# Reading a nanobody interface on a kinase regulatory subunit

The starting design is a nanobody that sets its three CDR loops against the strands and neighbouring loops of its target, the cyclin-dependent kinases regulatory subunit from Dikarya.

Target sequence: MSFRGRQLTDSERVRVFEFQDSIHYSPRYSDDEYEYRHVMLPKAMLKVIPSDYFNSETGTLRILTEDEWRGLGITQSLGWEHYEIHAPEPHILLFKRPVNFGQ

Starting nanobody: EVQLLESGGGLVQPGGSLRLSCAASGFISEYDVMSWVRQAPGKGPEWVSGIFEVLRKTYYARSVKGRFTISRDNSKNTLYLQMNSLRAEDTAVYYCARDIWSRGIDDDDVYSDYRGQGTLVTVSS

Modelled complex:
């Protein structure tokens, strides 16, 4: 996969974008090194996300590049990295960035 | 609507321990992040700790990390805060809360929906 990842086609983006207003964002949490945020996709949205965004062995989303998760309609500020997959809850994406990013 | 009822506060000496409880009545979604918020006399509220139980993730403010432990017993619908190595600056009314998920980019923080009376912790020699 390239650094920018697999871009959605126009038709894929239209279908995915219908869910944008139903995406939910947790508050930010932090430890000494990172801020964390969880993003919850509607479960129905997983049915319209292209299959190559998934790990076929586990059936969960793979780690997405910034361009890929922004292309799904996730709208958050700079510096967030999708870093962990929680298989029992595949519709929840876990993000981190350095504490005090952009300060 | 969910009601949250805090208990377990009291007077304790520096270096001591307390365990706070928060009994929830009503429905708490498995996807809710639960947290503790405290308010010292004359100060604004300060977020202390949060737990996202379904992901097994816990979070702590820097001022309490290593001394406090948050946990949740889903069978009892109860949130706990184990507080060790207490200091005078931990003196506050402690509230439990459900964190609010947002739809917005760059939401500044916060929020915790706390509506109980809280439980007073006083750390004094």
């Amino acid at each position: 996969m390239s650094f920018r990842g697999r871009q959605l086609t126009d038709s894929e983006r239209v279908r995915v974008f219908e869910f944008q207003d139903s995406i939910h964002y947790s508050p930010r949490y932090s430890d000494d090194e990172y801020e964390y945020r969880h993003v919850m996709l509607p479960k129905a949205m997983l049915k319209v996300i292209p299959s190559d965004y998934f790990n076929s062995e586990t059936g969960t989303l793979r780690i997405l590049t910034e361009d890929e998760w922004r292309g799904l309609g996730i709208t958050q500020s700079l510096g967030w990295e999708h870093y962990e997959i929680h298989a029992p809850e595949p519709h929840i994406l876990l993000f981190k960035r350095p504490v005090n990013f952009g300060q | 609507e969910v009601q949250l009822l805090e208990s377990g506060g009291g007077l304790v000496q520096p270096g001591g321990s307390l365990r706070l409880s928060c009994a929830a009545s009503g429905f708490i979604s498995e996807y809710d992040v639960m947290s503790w918020v405290r308010q010292a006399p004359g100060k604004g509220p300060e977020w202390v700790s949060g737990i996202f139980e379904v992901l097994r993730k816990t979070y702590y403010a820097r001022s309490v990390k290593g001394r406090f432990t948050i946990s949740r017993d889903n069978s009892k619908n109860t949130l706990y805060l184990q507080m060790n190595s207490l200091r005078a600056e931990d003196t506050a009314v402690y509230y439990c809360a459900r964190d609010i998920w947002s739809r917005g980019i760059d939401d500044d923080d916060v929020y915790s929906d706390y509506r109980g009376q809280g439980t007073l912790v006083t750390v004094s020699s």

Structures and outcomes here are computed, not measured, with each change judged by how a predictive model rates the interface. Numbering runs sequentially along each chain and follows no antibody scheme. Each mutant alters the running best, initially the starting nanobody.

## Around the target's strands and adjoining loop

Problem: What does Y to T at position 59 do?

Solution: It is predicted to weaken binding. In CDR2, Y59 lies against target Y29, Y36 and H38 and hydrogen-bonds to that histidine. The mutant has no reliable placement; threonine may offer these rings too little nonpolar surface.

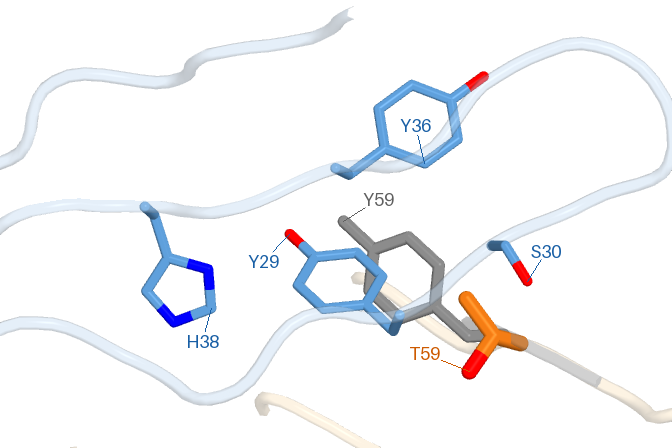
Y to T at position 59 by target Y29, Y36 and H38, with the old side chain gray, the new orange and target residues blue. Here and below, any dashes link polar atoms that lie close in one sampled model; the discussion ignores those that don't recur across predictions.

Problem: How does S to T at position 102 fare?

Solution: It is predicted to be tolerated, without gain, and is not kept. This CDR3 residue bonds backbone to backbone with target Y25, which threonine does too.

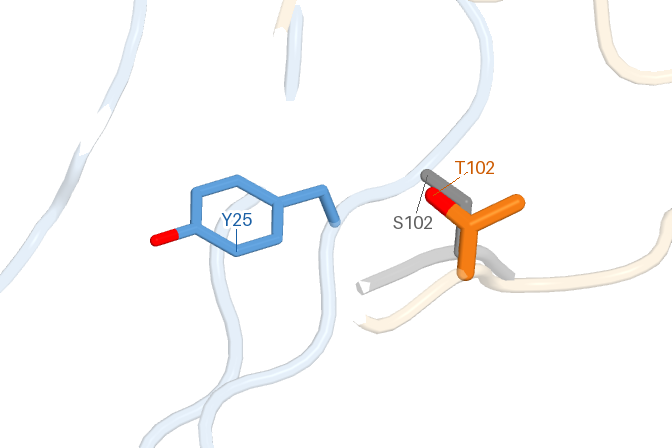
S to T at position 102, beside target Y25.

Problem: What follows from Y to N at position 59 with D to E at position 109?

Solution: The pair is predicted to destabilize the complex. Y59's ring contacts and the salt bridge from CDR3's D109 to target R28 are both at stake, but the pose is uncertain and neither change is isolated.

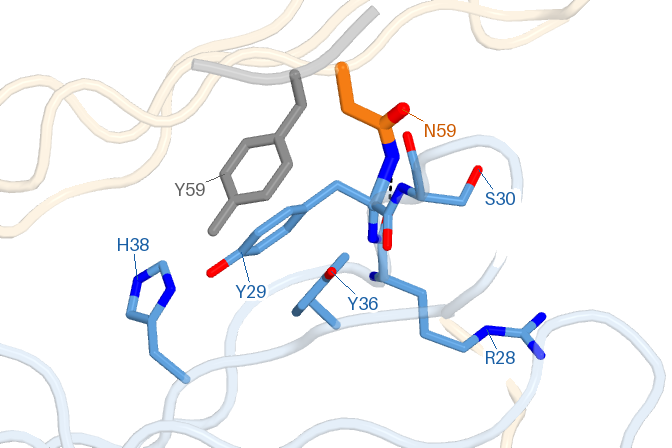
Y to N at position 59, near target R28, Y29, Y36 and H38.

Problem: What about D to Y at position 99?

Solution: This is predicted to be damaging. D99, in CDR3, touches target P27 and hydrogen-bonds to target Y29. A bulky ring may not fit there, though the mutant cannot be placed with confidence.

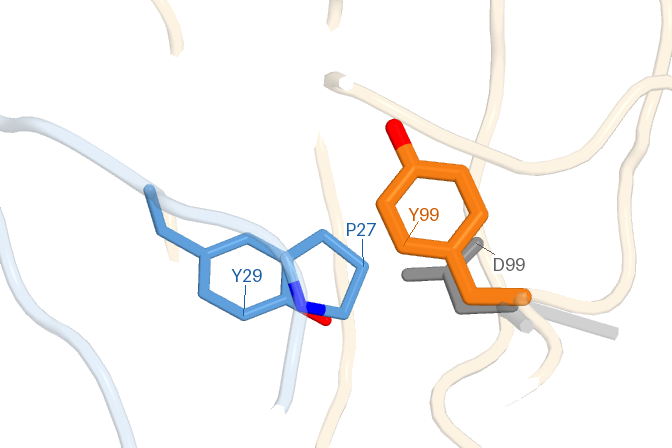
D to Y at position 99, by target P27 and Y29.

Problem: How do L to T at position 55 and D to Y at position 107 combine?

Solution: The mutant is predicted to bind more weakly. CDR2's L55 nestles against target H38, H86, E89 and L94, whereas CDR3's D107 only grazes target R28 and R37. Lost leucine packing is plausible, but no dependable structure or single change settles it.

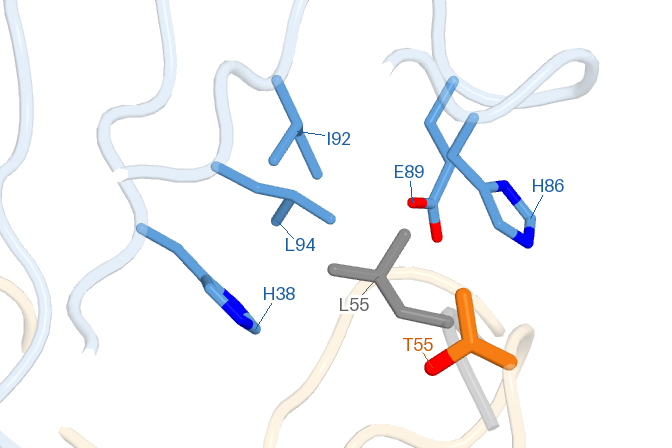
L to T at position 55, among target H38, H86, E89 and L94.

Problem: What comes of Y to W at position 31?

Solution: Binding is predicted to weaken. In CDR1, Y31 fits against target M40, E89, H91 and I92, hydrogen-bonding to the glutamate. Tryptophan is larger and lacks the hydroxyl, which may explain why no convincing pose emerges.

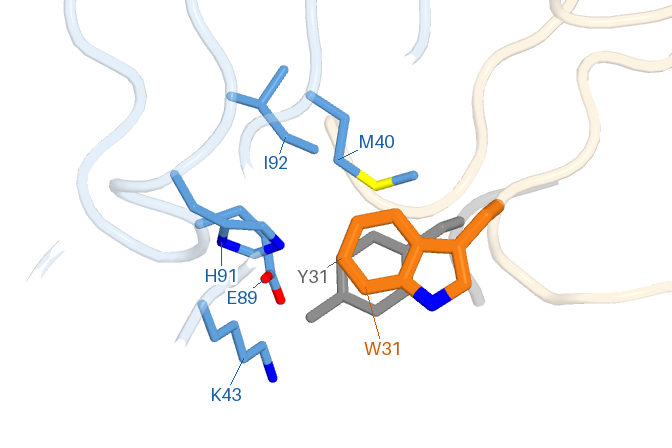
Y to W at position 31, among target M40, E89, H91 and I92.

Problem: And Y to W at position 59?

Solution: It is predicted to destabilize the complex. The new contacts are uncertain, but a double ring may be too broad for the space beside target Y29, Y36 and H38.

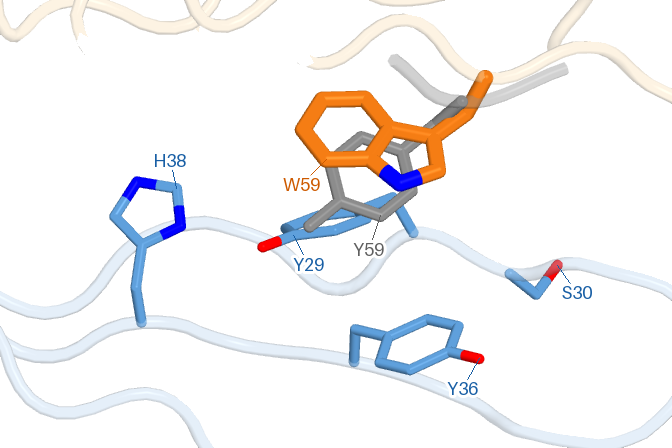
Y to W at position 59, near target Y29, Y36 and H38.

## CDR3 and neighbouring CDR1

Problem: What happens with S to T at position 102 plus D to S at position 107?

Solution: Predicted binding is essentially unchanged, and neither is kept. The backbone bond to target Y25 persists, while binder S107 merely brushes target R37. Binder G104 gains a backbone bond to target I23, and binder D106 reaches target Y25 and R37, without evident benefit.

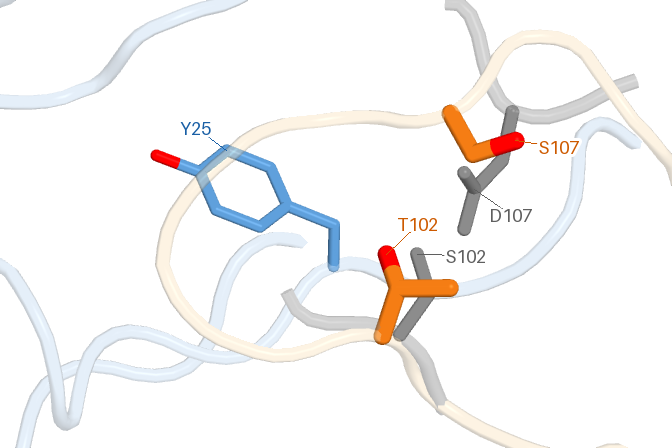
S to T at position 102 and D to S at position 107, with target Y25.

Problem: Does R to M at position 103 matter?

Solution: It is predicted to be tolerated but neutral, so the running best stands. Methionine gives up arginine's hydrogen bond to the target D21 backbone, keeps target H24 and adds target S22. New contacts from binder G104 and D106 may offset the loss.

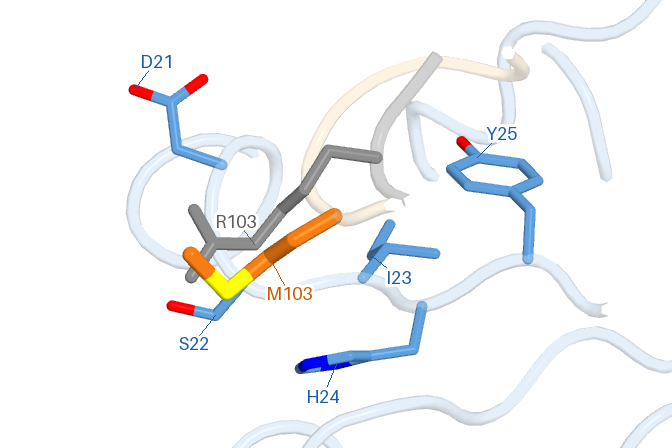
R to M at position 103, near target D21, S22 and H24.

Problem: What about V to D at position 33 with R to T at position 103?

Solution: Together they are predicted to be damaging. CDR1's V33 rests on target Y29, where burying a charge could be costly. The mutant's placement is unresolved, however, and threonine may contribute.

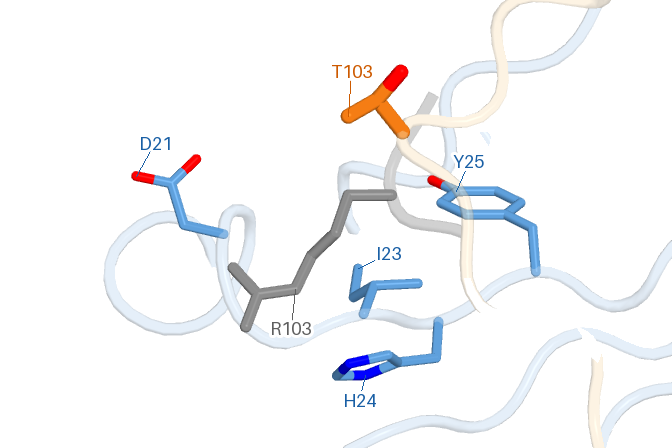
R to T at position 103, laid onto the earlier design's pose near target D21 and H24.

Problem: What about V to I at position 33 with R to S at position 103?

Solution: This mutant is predicted to bind more tightly and becomes the running best. Binder I33 still meets target Y29, and S103 keeps target H24 without arginine's bond to target D21. Binder G104 and D106 gain backbone bonds to target I23 and T75 respectively, and D106 forms a salt bridge with target R37. Fuller packing or a resettled CDR3 could be responsible; neither change is tested alone.

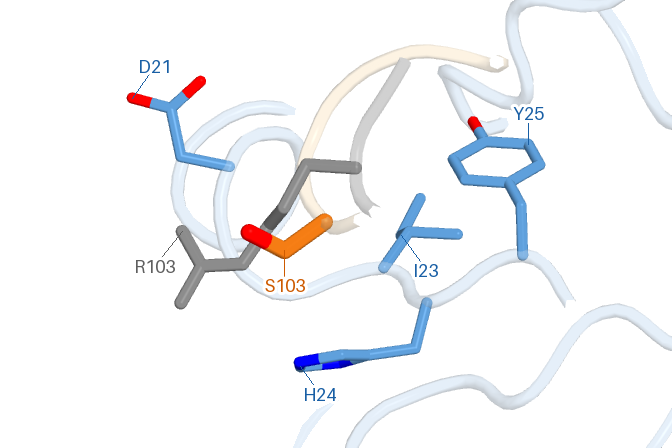
R to S at position 103, near target D21, I23 and H24.

## The surface around target H38

Problem: How does V to P at position 54 fare?

Solution: It is predicted to weaken binding. Proline still touches target E89, but this CDR2 position loses its backbone hydrogen bond to target H86, and binder L55 leaves target H38. Proline's rigid backbone, which lacks an amide hydrogen, is a likely cause.

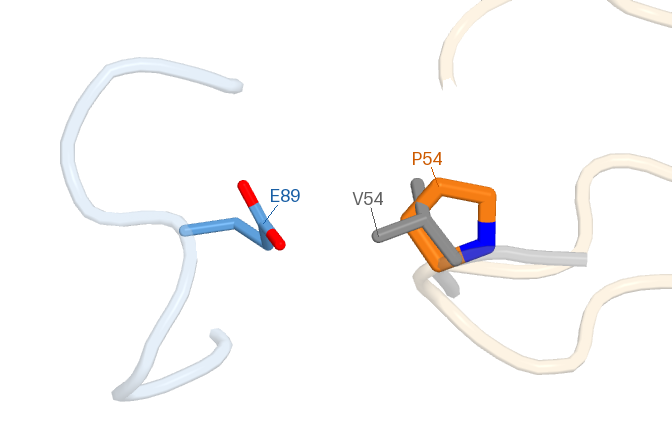
V to P at position 54, beside target E89.

Problem: What does W to F at position 101 do?

Solution: The complex is predicted to be less stable. The smaller CDR3 ring meets the same target residues, H24, Y25, S26, H38 and M40, but may fill the space less fully. Binder G104 and D106 lose their bonds to target I23 and R37, although binder D107 takes over the salt bridge.

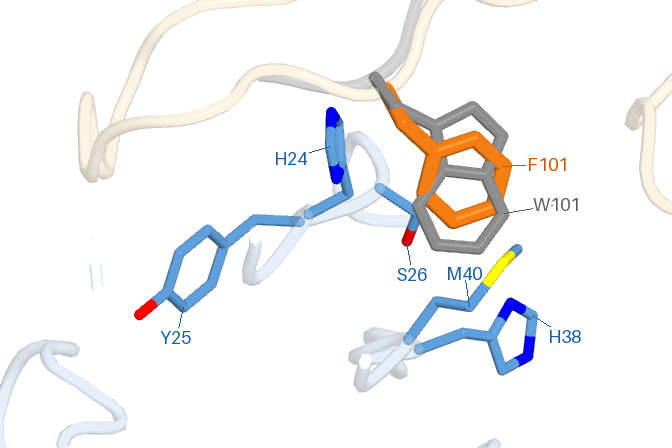
W to F at position 101, among target H24, Y25, S26, H38 and M40.

Problem: What comes of Y to D at position 59?

Solution: It is predicted to be severely damaging. No trustworthy pose remains, perhaps because a short, charged side chain suits target Y29 and Y36 poorly and sits near the target's acidic D31.

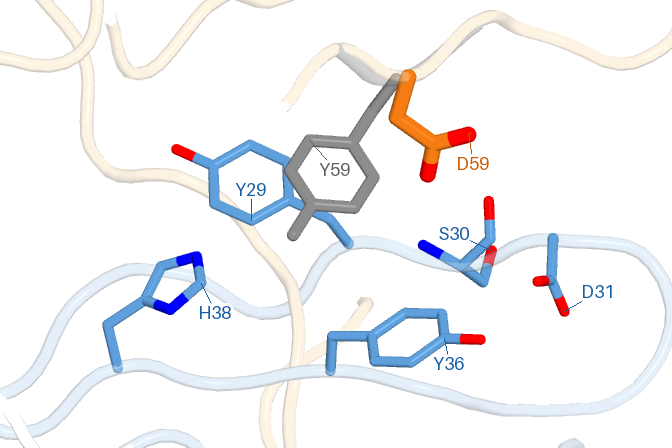
Y to D at position 59, laid onto the earlier design's pose near target Y29, D31 and Y36.

Problem: How do Y to H at position 59 and D to V at position 99 combine?

Solution: The mutant is predicted to bind far more weakly. Both original residues contact target Y29, and valine cannot make aspartate's side-chain hydrogen bond. With the geometry uncertain, blame cannot be divided.

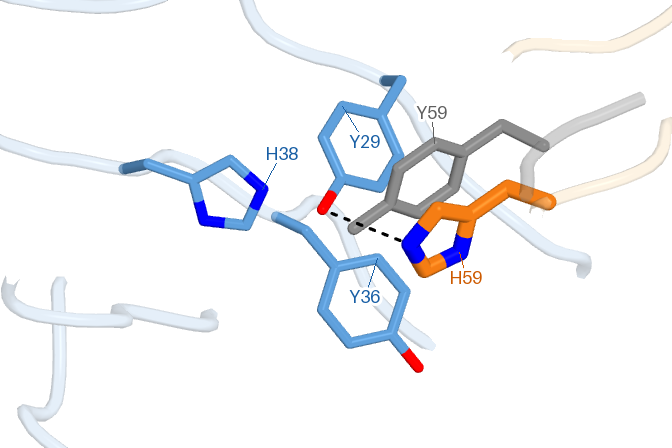
Y to H at position 59, near target Y29, Y36 and H38.

## Along CDR2

Problem: What happens with F to L at position 52?

Solution: It is predicted to destabilize the complex greatly. Binder F52 lies against target H38, and leucine may be a poor substitute for its flat ring. No credible arrangement emerges to check this.

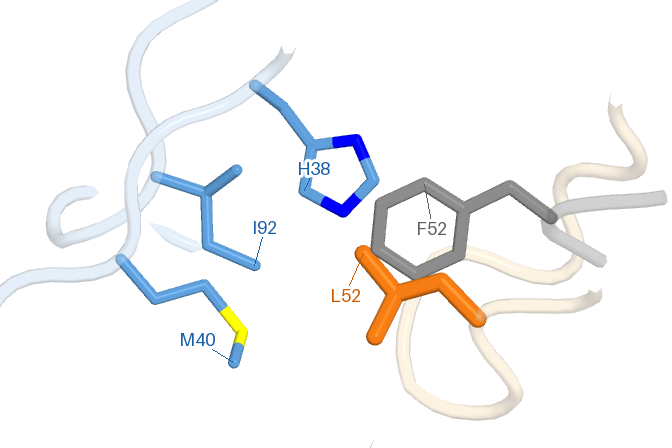
F to L at position 52, near target H38, M40 and I92.

Problem: What does K to I at position 57 do?

Solution: It is predicted to strengthen binding and is carried forward. A salt bridge to target E84 gives way to packing against target I85. Binder L55 also gains that isoleucine while leaving target H38 and H86, and binder F52 and W101 add target I92 and V39 respectively. A continuous nonpolar patch may be worth more here than the charge pair.

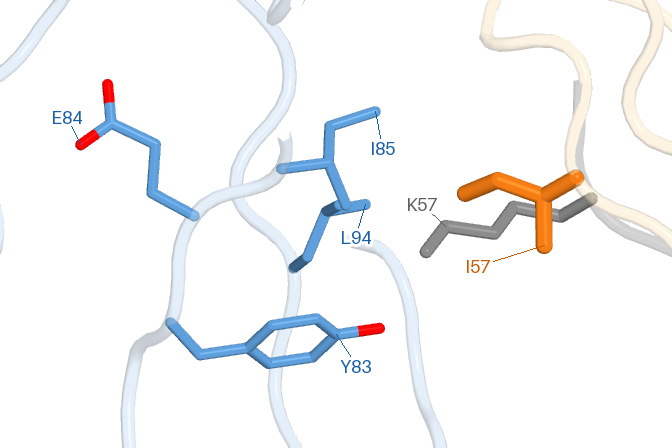
K to I at position 57, near target E84, I85 and L94.

Problem: How does Y to I at position 59 fare?

Solution: It is predicted to be advantageous and is kept. Isoleucine retains target Y29 and Y36 but gives up target H38, hydrogen bond included. Binder framework residue K65 gains salt bridges to target D31 and D32, and binder D99 now also packs against target Y29. A compact hydrophobic side chain may preserve packing while letting the framework approach. Only this substitution at position 59 is tested alongside I57, so context may matter.

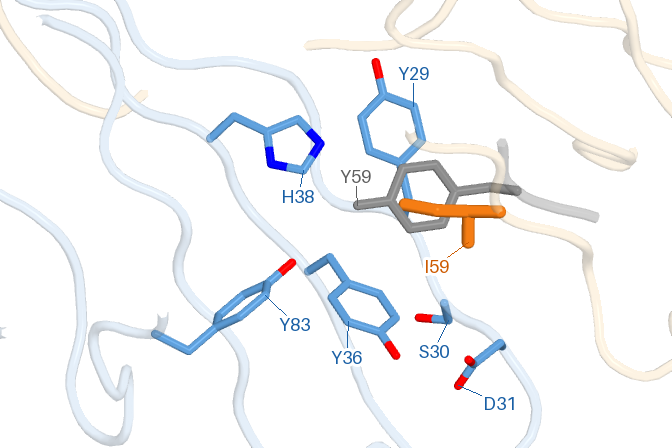
Y to I at position 59, near target Y29, D31, Y36 and H38.

## The whole interface

The overall best design carries I33, I57, I59 and S103, and is predicted to bind far more tightly than the start, with a confidently modelled interface.

Final nanobody: EVQLLESGGGLVQPGGSLRLSCAASGFISEYDIMSWVRQAPGKGPEWVSGIFEVLRITIYARSVKGRFTISRDNSKNTLYLQMNSLRAEDTAVYYCARDIWSSGIDDDDVYSDYRGQGTLVTVSS

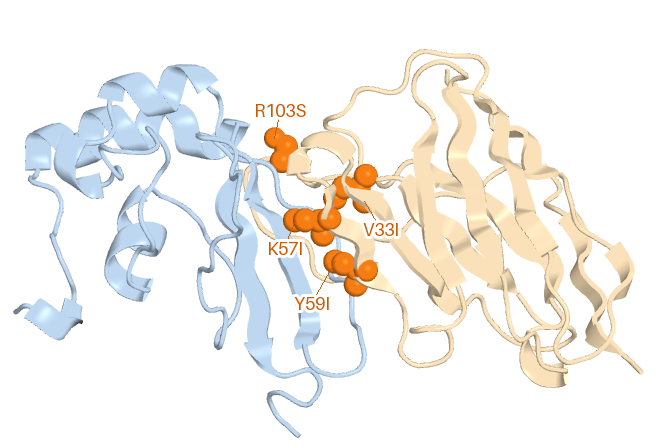
The final complex, with the target pale blue, the binder pale orange and side chains that differ from the start as orange spheres.

The predictions favor a binder with aromatic Y31, F52 and W101 covering the target surface around H38, M40 and I92. They also favor aliphatic side chains on either side: L55 and I57 against target I85 and L94, and I33 and I59 against target Y29.

Polar contacts complete the modelled fit. Binder D99 hydrogen-bonds to target Y29, the CDR3 backbone pairs with target I23, Y25 and T75, and binder D106 and K65 meet opposite charges. Binder positions 102, 103 and 107 accept some variation.

The predictions argue against smaller side chains at binder positions 52 and 101, tryptophan at 31 or 59, tyrosine at 99, proline at 54, and small polar or charged residues at 59.